The target was proteinase inhibitor I36 SMPI from Streptomyces.

Target sequence: MRKTFLAATLAATALVPATAPTSGAAPAAPQEPTAQEHSRSAPRSAPAGLAPCGAGQLCLWAKSDFTGARQVHELSTVDIESCVPLPAGHHAQALVNRTGRPVTTYQSAECAETGEFETYPGGGTWVPRSPYAVRAFKIWES

Starting nanobody, numbered sequentially along the chain: DVQLQASGGGSVQAGGSLRLSCVASQNISYDSIMGWYRQVPGSQRERVALIFLEDTDYAGSVEGRFTISRDNAKNSIYLQMNNLKPEDSAVYYCRANEDDDYWGQGTQVTVSS

Folding the sequences together gives this model.
Amino acid sequence: MRKTFLAATLAATALVPATAPTSGAAPAAPQEPTAQEHSRSAPRSAPAGLAPCGAGQLCLWAKSDFTGARQVHELSTVDIESCVPLPAGHHAQALVNRTGRPVTTYQSAECAETGEFETYPGGGTWVPRSPYAVRAFKIWES
Amino acid sequence: DVQLQASGGGSVQAGGSLRLSCVASQNISYDSIMGWYRQVPGSQRERVALIFLEDTDYAGSVEGRFTISRDNAKNSIYLQMNNLKPEDSAVYYCRANEDDDYWGQGTQVTVSS
Repeated sequence: MRKTFLAATLAATALVPATAPTSGAAPAAPQEPTAQEHSRSAPRSAPAGLAPCGAGQLCLWAKSDFTGARQVHELSTVDIESCVPLPAGHHAQALVNRTGRPVTTYQSAECAETGEFETYPGGGTWVPRSPYAVRAFKIWES
Repeated sequence: DVQLQASGGGSVQAGGSLRLSCVASQNISYDSIMGWYRQVPGSQRERVALIFLEDTDYAGSVEGRFTISRDNAKNSIYLQMNNLKPEDSAVYYCRANEDDDYWGQGTQVTVSS
């Protein structure tokens, strides 16, 4: 009577990075945003008066209707055609694109097309209510 | 530092009209985002209208009846309110978004049926 010892050696786990983008939803065209929320600042800090978004800038607000924390990105300092993630824990719900260039916003912090994304023209486009939380963007040459 | 003064509120009967004015105490950027909000007691302030450059954005409940306009030479925005309804009764606040948000003190609008 032969006694068989089973040695099961599990094969090496090939870790595939989960960074592969999936096919995105279509659409390049800007969509009219929905929903309204605004954050009231009361009482407010007394900041120096400055324009909210100047020429050559992409400006992002944490909340709809251009409320909450604002981020300003200068066309002159941003890497063109590269994914620019928002800082960890930050997102945007409103934006103004005054860069003069098309800007794609992404739900994905990696600019993956697995979530929502949309491209807005550069000619002073305003988006009071993004239909998704924006976590990253790209600014295109054209 | 920017102070906003809203005026032009009052009492009117349903179907009437009012024009609200909001004047800034200092020059505001021509490309600031400005608007009107309203609040009834016990509710959050709600957007009525926004204006940026030549573009306007209205709450659905007022579209077609209210018109926001801007006069940069006077540092002012206006809200023309036509065909007023009792549900339009609220305190109306103007807003200027520059580097931060600035709010007016409000003006009362009361529409009786």

All structures and outcomes described here were predicted by computer, not measured.

Asparagine in place of Asp55, in the binder's CDR2, left predicted affinity about the same. Both side chains lay against target Trp126, a contact that appeared not to need the charge. The starting sequence remained the working design.

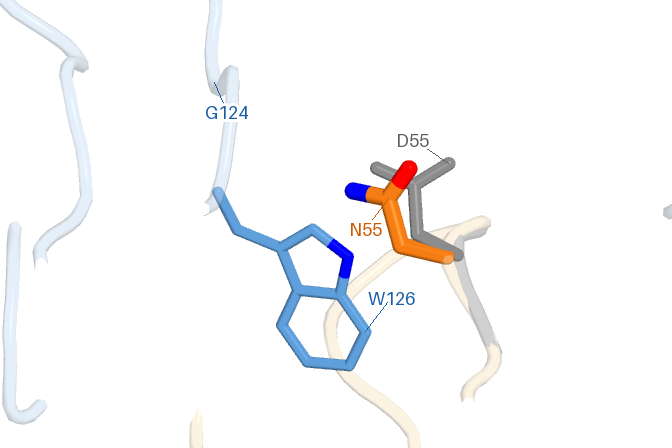
Asparagine (orange) in place of Asp55 (gray), with target Gly124 and Trp126 (blue) and the old binder laid onto the new pose. Throughout, dashed lines are the polar contacts of just the one model drawn; the discussion ignores those that don't recur across predictions.

With asparagine in place of Asp31, in CDR1, computed binding went up. The aspartate had formed a salt bridge with target Arg98. In a shifted pose, the asparagine hydrogen-bonded to that arginine, reached the backbone of target Ala51 and Cys53, and rested against target Leu50. An amide can donate as well as accept hydrogen bonds, which may have suited this stretch of loop backbone. The mutant became the working design.

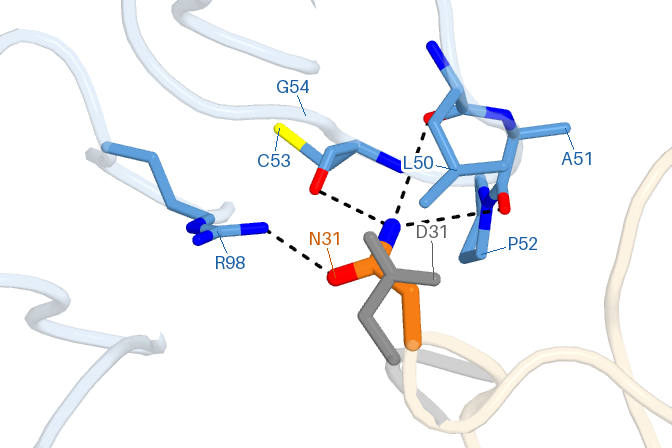
Asparagine in place of Asp31, with target Leu50, Ala51, Cys53 and Arg98.

A mutant with valine in place of Ile33, in CDR1, came out far behind in the prediction. Isoleucine had packed against target Pro52, Trp61 and Phe66, whereas valine reached only Phe66. Being one carbon shorter, it probably filled this hydrophobic patch less well, and the replacement was dropped.

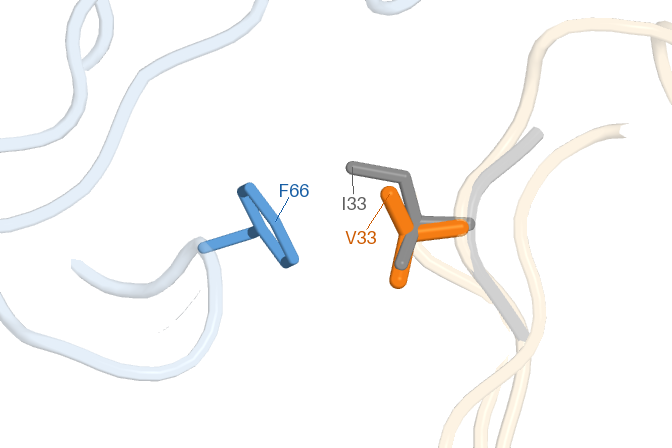
Valine in place of Ile33, with target Phe66.

Glutamate in place of Asp57 (CDR2), together with glutamine in place of Glu98 (CDR3), gave much lower predicted affinity. Glu57 still lay against target Trp126 and Pro128 but lacked the salt bridge to target Arg129, despite keeping the charge. Position 98 lost its backbone hydrogen bond to target Arg70, and binder Asn31 lost its bonds to the target backbone. This mutant alone could not separate the replacements, and neither was kept.

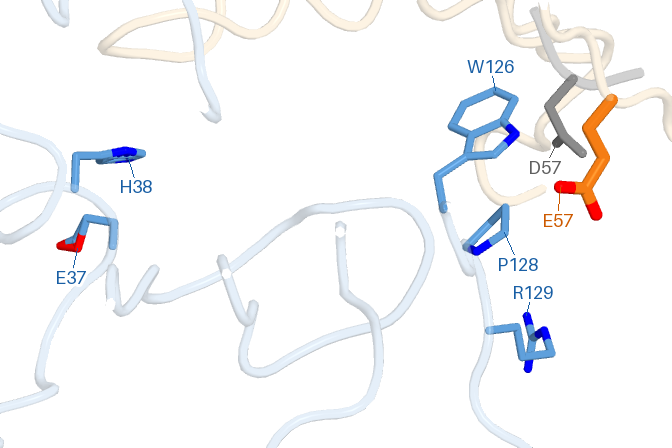
Glutamate in place of Asp57, with target Trp126, Pro128 and Arg129.

With valine in place of Asn97, in CDR3, the mutant outperformed the working design in silico and succeeded it. Both residues only grazed target Pro52, Trp61 and Phe66, so their direct contacts did not explain the gain, although a nonpolar side chain plausibly suited those neighbors better. As the pose shifted, binder Arg95 gained a hydrogen bond to target Thr67, and binder Asn31 lost its bond to target Arg98.

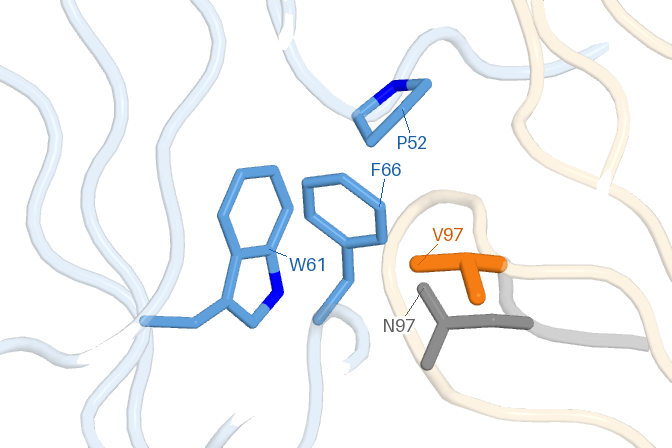
Valine in place of Asn97, with target Pro52, Trp61 and Phe66.

Glutamine in place of the binder's Glu98, this time alone, left computed binding essentially level and was not kept. The glutamate had made only glancing contacts. The glutamine settled against target Leu50, while binder Asn31 lost its bond to the backbone of target Cys53. This tolerance pointed to Glu57 as the likelier cause of the earlier double mutant's decline, though the background now differed.

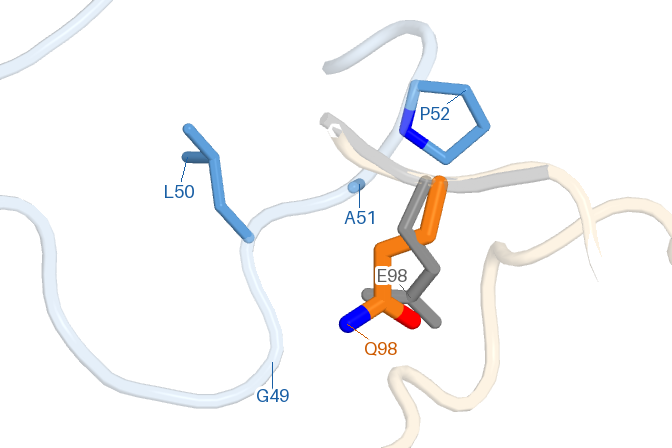
Glutamine in place of Glu98, with target Gly49, Leu50, Ala51 and Pro52.

A CDR1 mutant with aspartate in place of Ser32 and arginine in place of Ile33 was expected to be a far weaker binder, and was discarded. It could not be placed reliably on the target, so its contacts were unknown. Ser32 had only brushed target Pro52, but Ile33 had sat against target Pro52, Trp61 and Phe66. A long, charged arginine would be a poor match for that patch, although the aspartate may also have contributed.

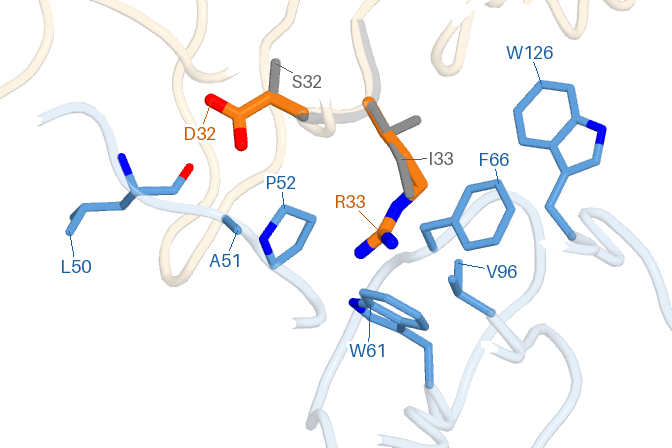
Aspartate in place of Ser32 and arginine in place of Ile33, laid onto the earlier pose near target Pro52, Trp61 and Phe66.

Tryptophan in place of Asp99, in CDR3, came out about even in the prediction. Whereas the aspartate had scarcely met target Arg70, the tryptophan packed against target Leu50 and Arg70 and hydrogen-bonded to both through its backbone. Losses elsewhere may have offset this, as binder Asn31, Ile33 and Arg95 gave up their contacts with target Cys53, Pro52 and Thr67, respectively. Asp99 was retained.

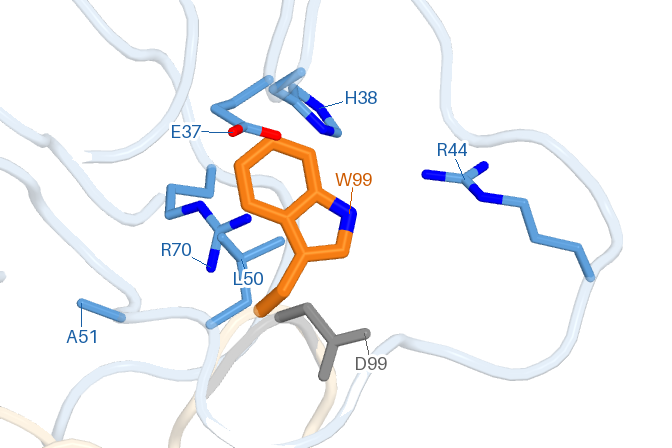
Tryptophan in place of Asp99, with target Leu50, Ala51 and Arg70.

Aspartate in place of Val97 sent computed binding sharply down. The aspartate made more contact than the valine had, forming a hydrogen bond with target Trp61 and a salt bridge with target Arg70. However, binder Ile33 left target Pro52, and binder Arg95 lost its hydrogen bond to target Thr67. The new bonds may not have repaid these losses or the cost of stripping water from a charge beside aromatic rings. Val97 stayed.

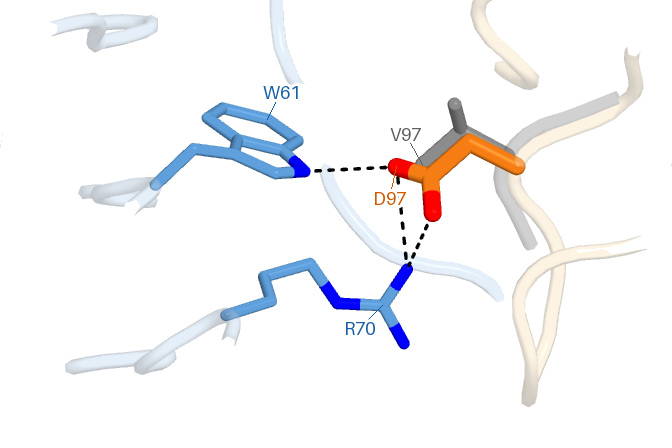
Aspartate in place of Val97, with target Trp61 and Arg70.

Predicted affinity was higher with tyrosine in place of Phe52 (CDR2) and aspartate in place of Glu98 (CDR3). The tyrosine kept an aromatic ring against target Val96 and Trp126, though it no longer touched target Gly124. Asp98 made a backbone hydrogen bond to target Arg70, which the glutamate had only skimmed, and binder Val97 now packed against target Phe66. Neither replacement could be credited alone, and both entered the working design.

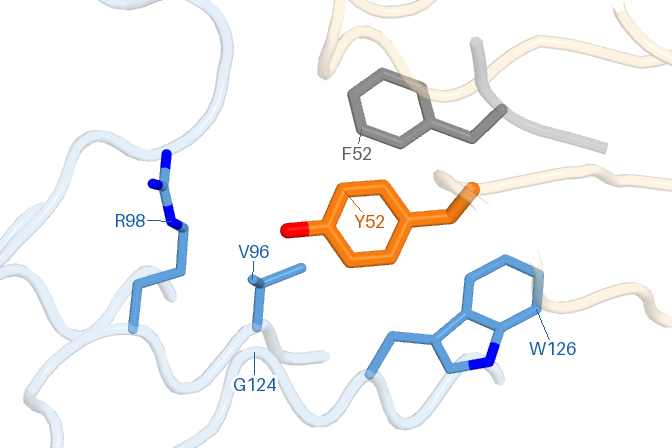
Tyrosine in place of Phe52, with target Val96, Arg98, Gly124 and Trp126.

The mutant with glycine in place of Val97 underperformed badly in silico and was set aside. Valine had been resting on target Trp61 and Phe66, whereas glycine made no lasting contact. The hydrogen bonds from binder Arg95 to target Thr67 and from binder Asp98 to target Arg70 also disappeared. Removing the side chain probably both cost hydrophobic packing and loosened CDR3.

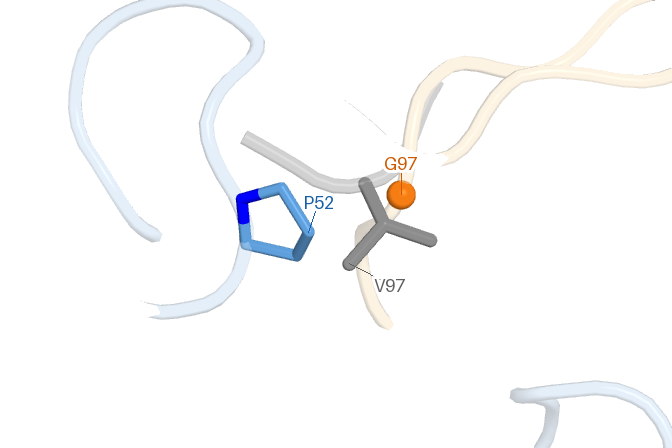
Glycine in place of Val97, with target Pro52.

Asparagine in place of Asp57 was expected to give a much weaker binder. The amide lay against target Trp126 and Pro128 but could not form the salt bridge to target Arg129, and removing a negative charge from near target Asp65 did not appear to compensate. Taken with the glutamate result, this suggested that both the charge and the short reach of aspartate mattered. Asp57 was retained.

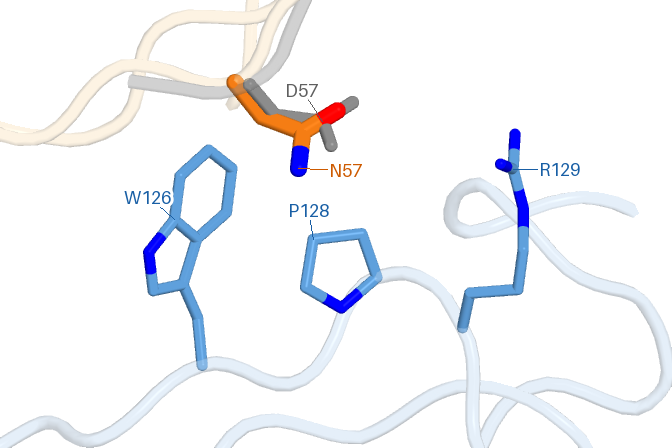
Asparagine in place of Asp57, with target Trp126, Pro128 and Arg129.

With leucine in place of Tyr52 and serine in place of Asp55, computed binding fell steeply, and neither replacement was kept. Leucine stayed on target Trp126 but exchanged target Val96 for Cys53, while serine added a hydrogen bond to Trp126 and contact with target Arg98. In the shifted pose, the binder's framework residue Arg47 lost its salt bridge to target Asp65, and the contacts of binder Asn31 were rearranged. Loss of the aromatic ring was a plausible cause, but a role for the serine could not be excluded.

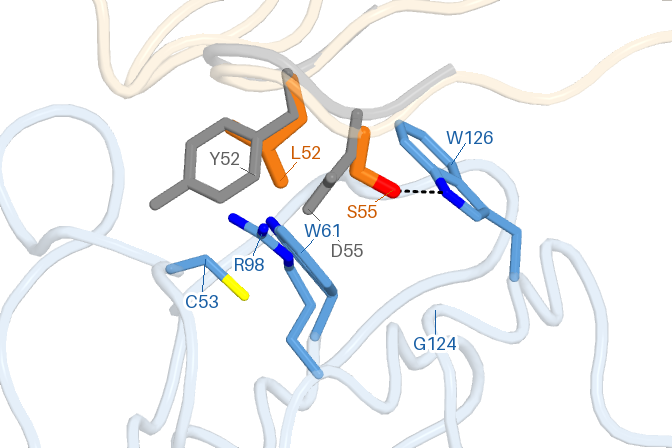
Leucine in place of Tyr52 and serine in place of Asp55, with target Cys53, Arg98 and Trp126.

Valine in place of Ile33, combined with threonine in place of Tyr52, came out far behind in the prediction and was rejected. No dependable binding position emerged. The replacements shrank the side chains that had covered target Phe66 and target Val96 and Trp126, respectively. Because Val33 had already done poorly alone, the threonine's share was uncertain.

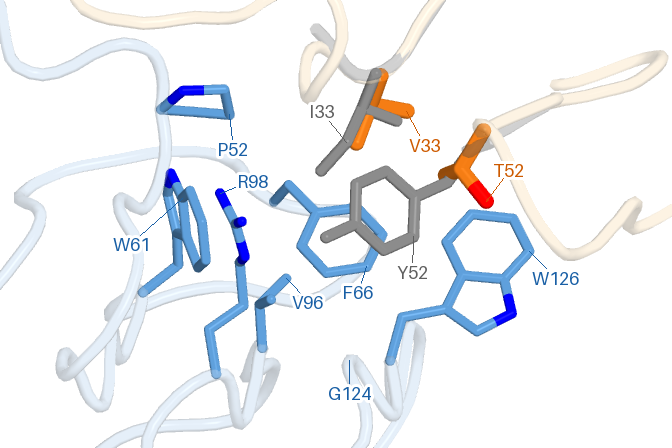
Valine in place of Ile33 and threonine in place of Tyr52, laid onto the earlier pose near target Phe66, Val96 and Trp126.

Aspartate in place of Tyr30, in CDR1, made little difference to predicted affinity. The tyrosine had been only at the fringe of target Arg98, and the aspartate formed no persistent contact despite its complementary charge. The working design was unchanged.

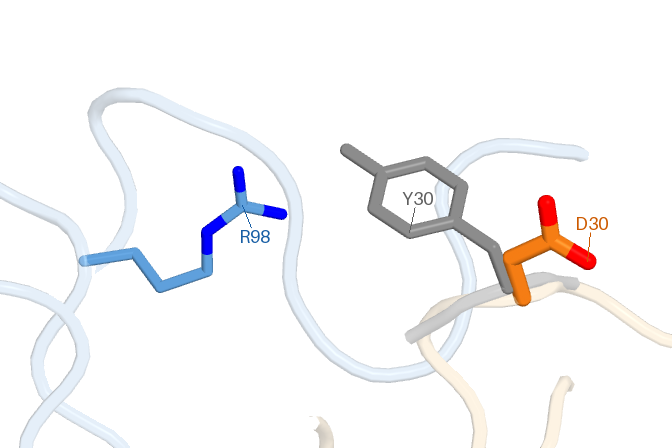
Aspartate in place of Tyr30, with target Arg98.

The best design overall carried asparagine in place of Asp31, tyrosine in place of Phe52, valine in place of Asn97 and aspartate in place of Glu98. It was expected to be a far stronger binder than the starting nanobody, and its interface was predicted with confidence.

Final sequence: DVQLQASGGGSVQAGGSLRLSCVASQNISYNSIMGWYRQVPGSQRERVALIYLEDTDYAGSVEGRFTISRDNAKNSIYLQMNNLKPEDSAVYYCRAVDDDDYWGQGTQVTVSS

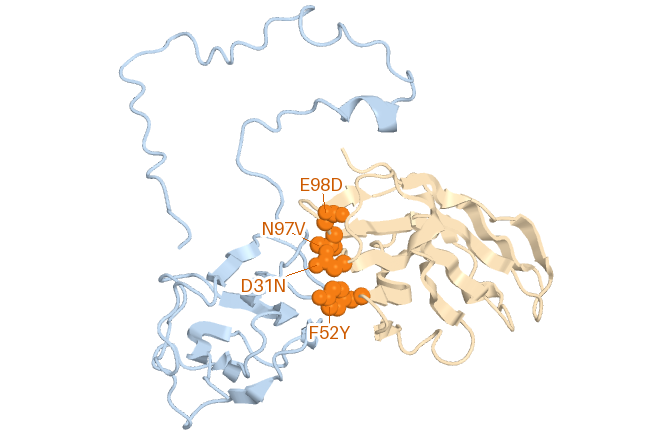
The final complex, with the target in pale blue, the binder in pale orange and the side chains that differ from the start as orange spheres.

The predictions favored a binder that covered the target's exposed aromatic residues with well-fitting hydrophobic side chains. Binder Ile33 and Val97 served the patch around target Trp61 and Phe66, an aromatic ring at binder position 52 met target Val96 and Trp126, and binder Leu50 spanned Phe66 and Trp126. Among the polar contacts, the predictions favored aspartate at binder position 57 for target Arg129, and a neutral amide at position 31 for the target backbone near Cys53. Binder Arg47 paired with target Asp65, and binder Arg95 bonded to target residues 65 to 67, though neither was varied. Binder positions 30, 55, 98 and 99 each tolerated the single replacement tried there. The predictions argued against shortening Ile33, placing glycine or a negative charge at position 97, and neutralizing Asp57. Less certainly, since they were tried only in pairs, they disfavored arginine at 33, nonaromatic residues at 52 and glutamate at 57. Extra contacts at one position brought no predicted gain in several mutants where the binder shifted and gave up contacts elsewhere.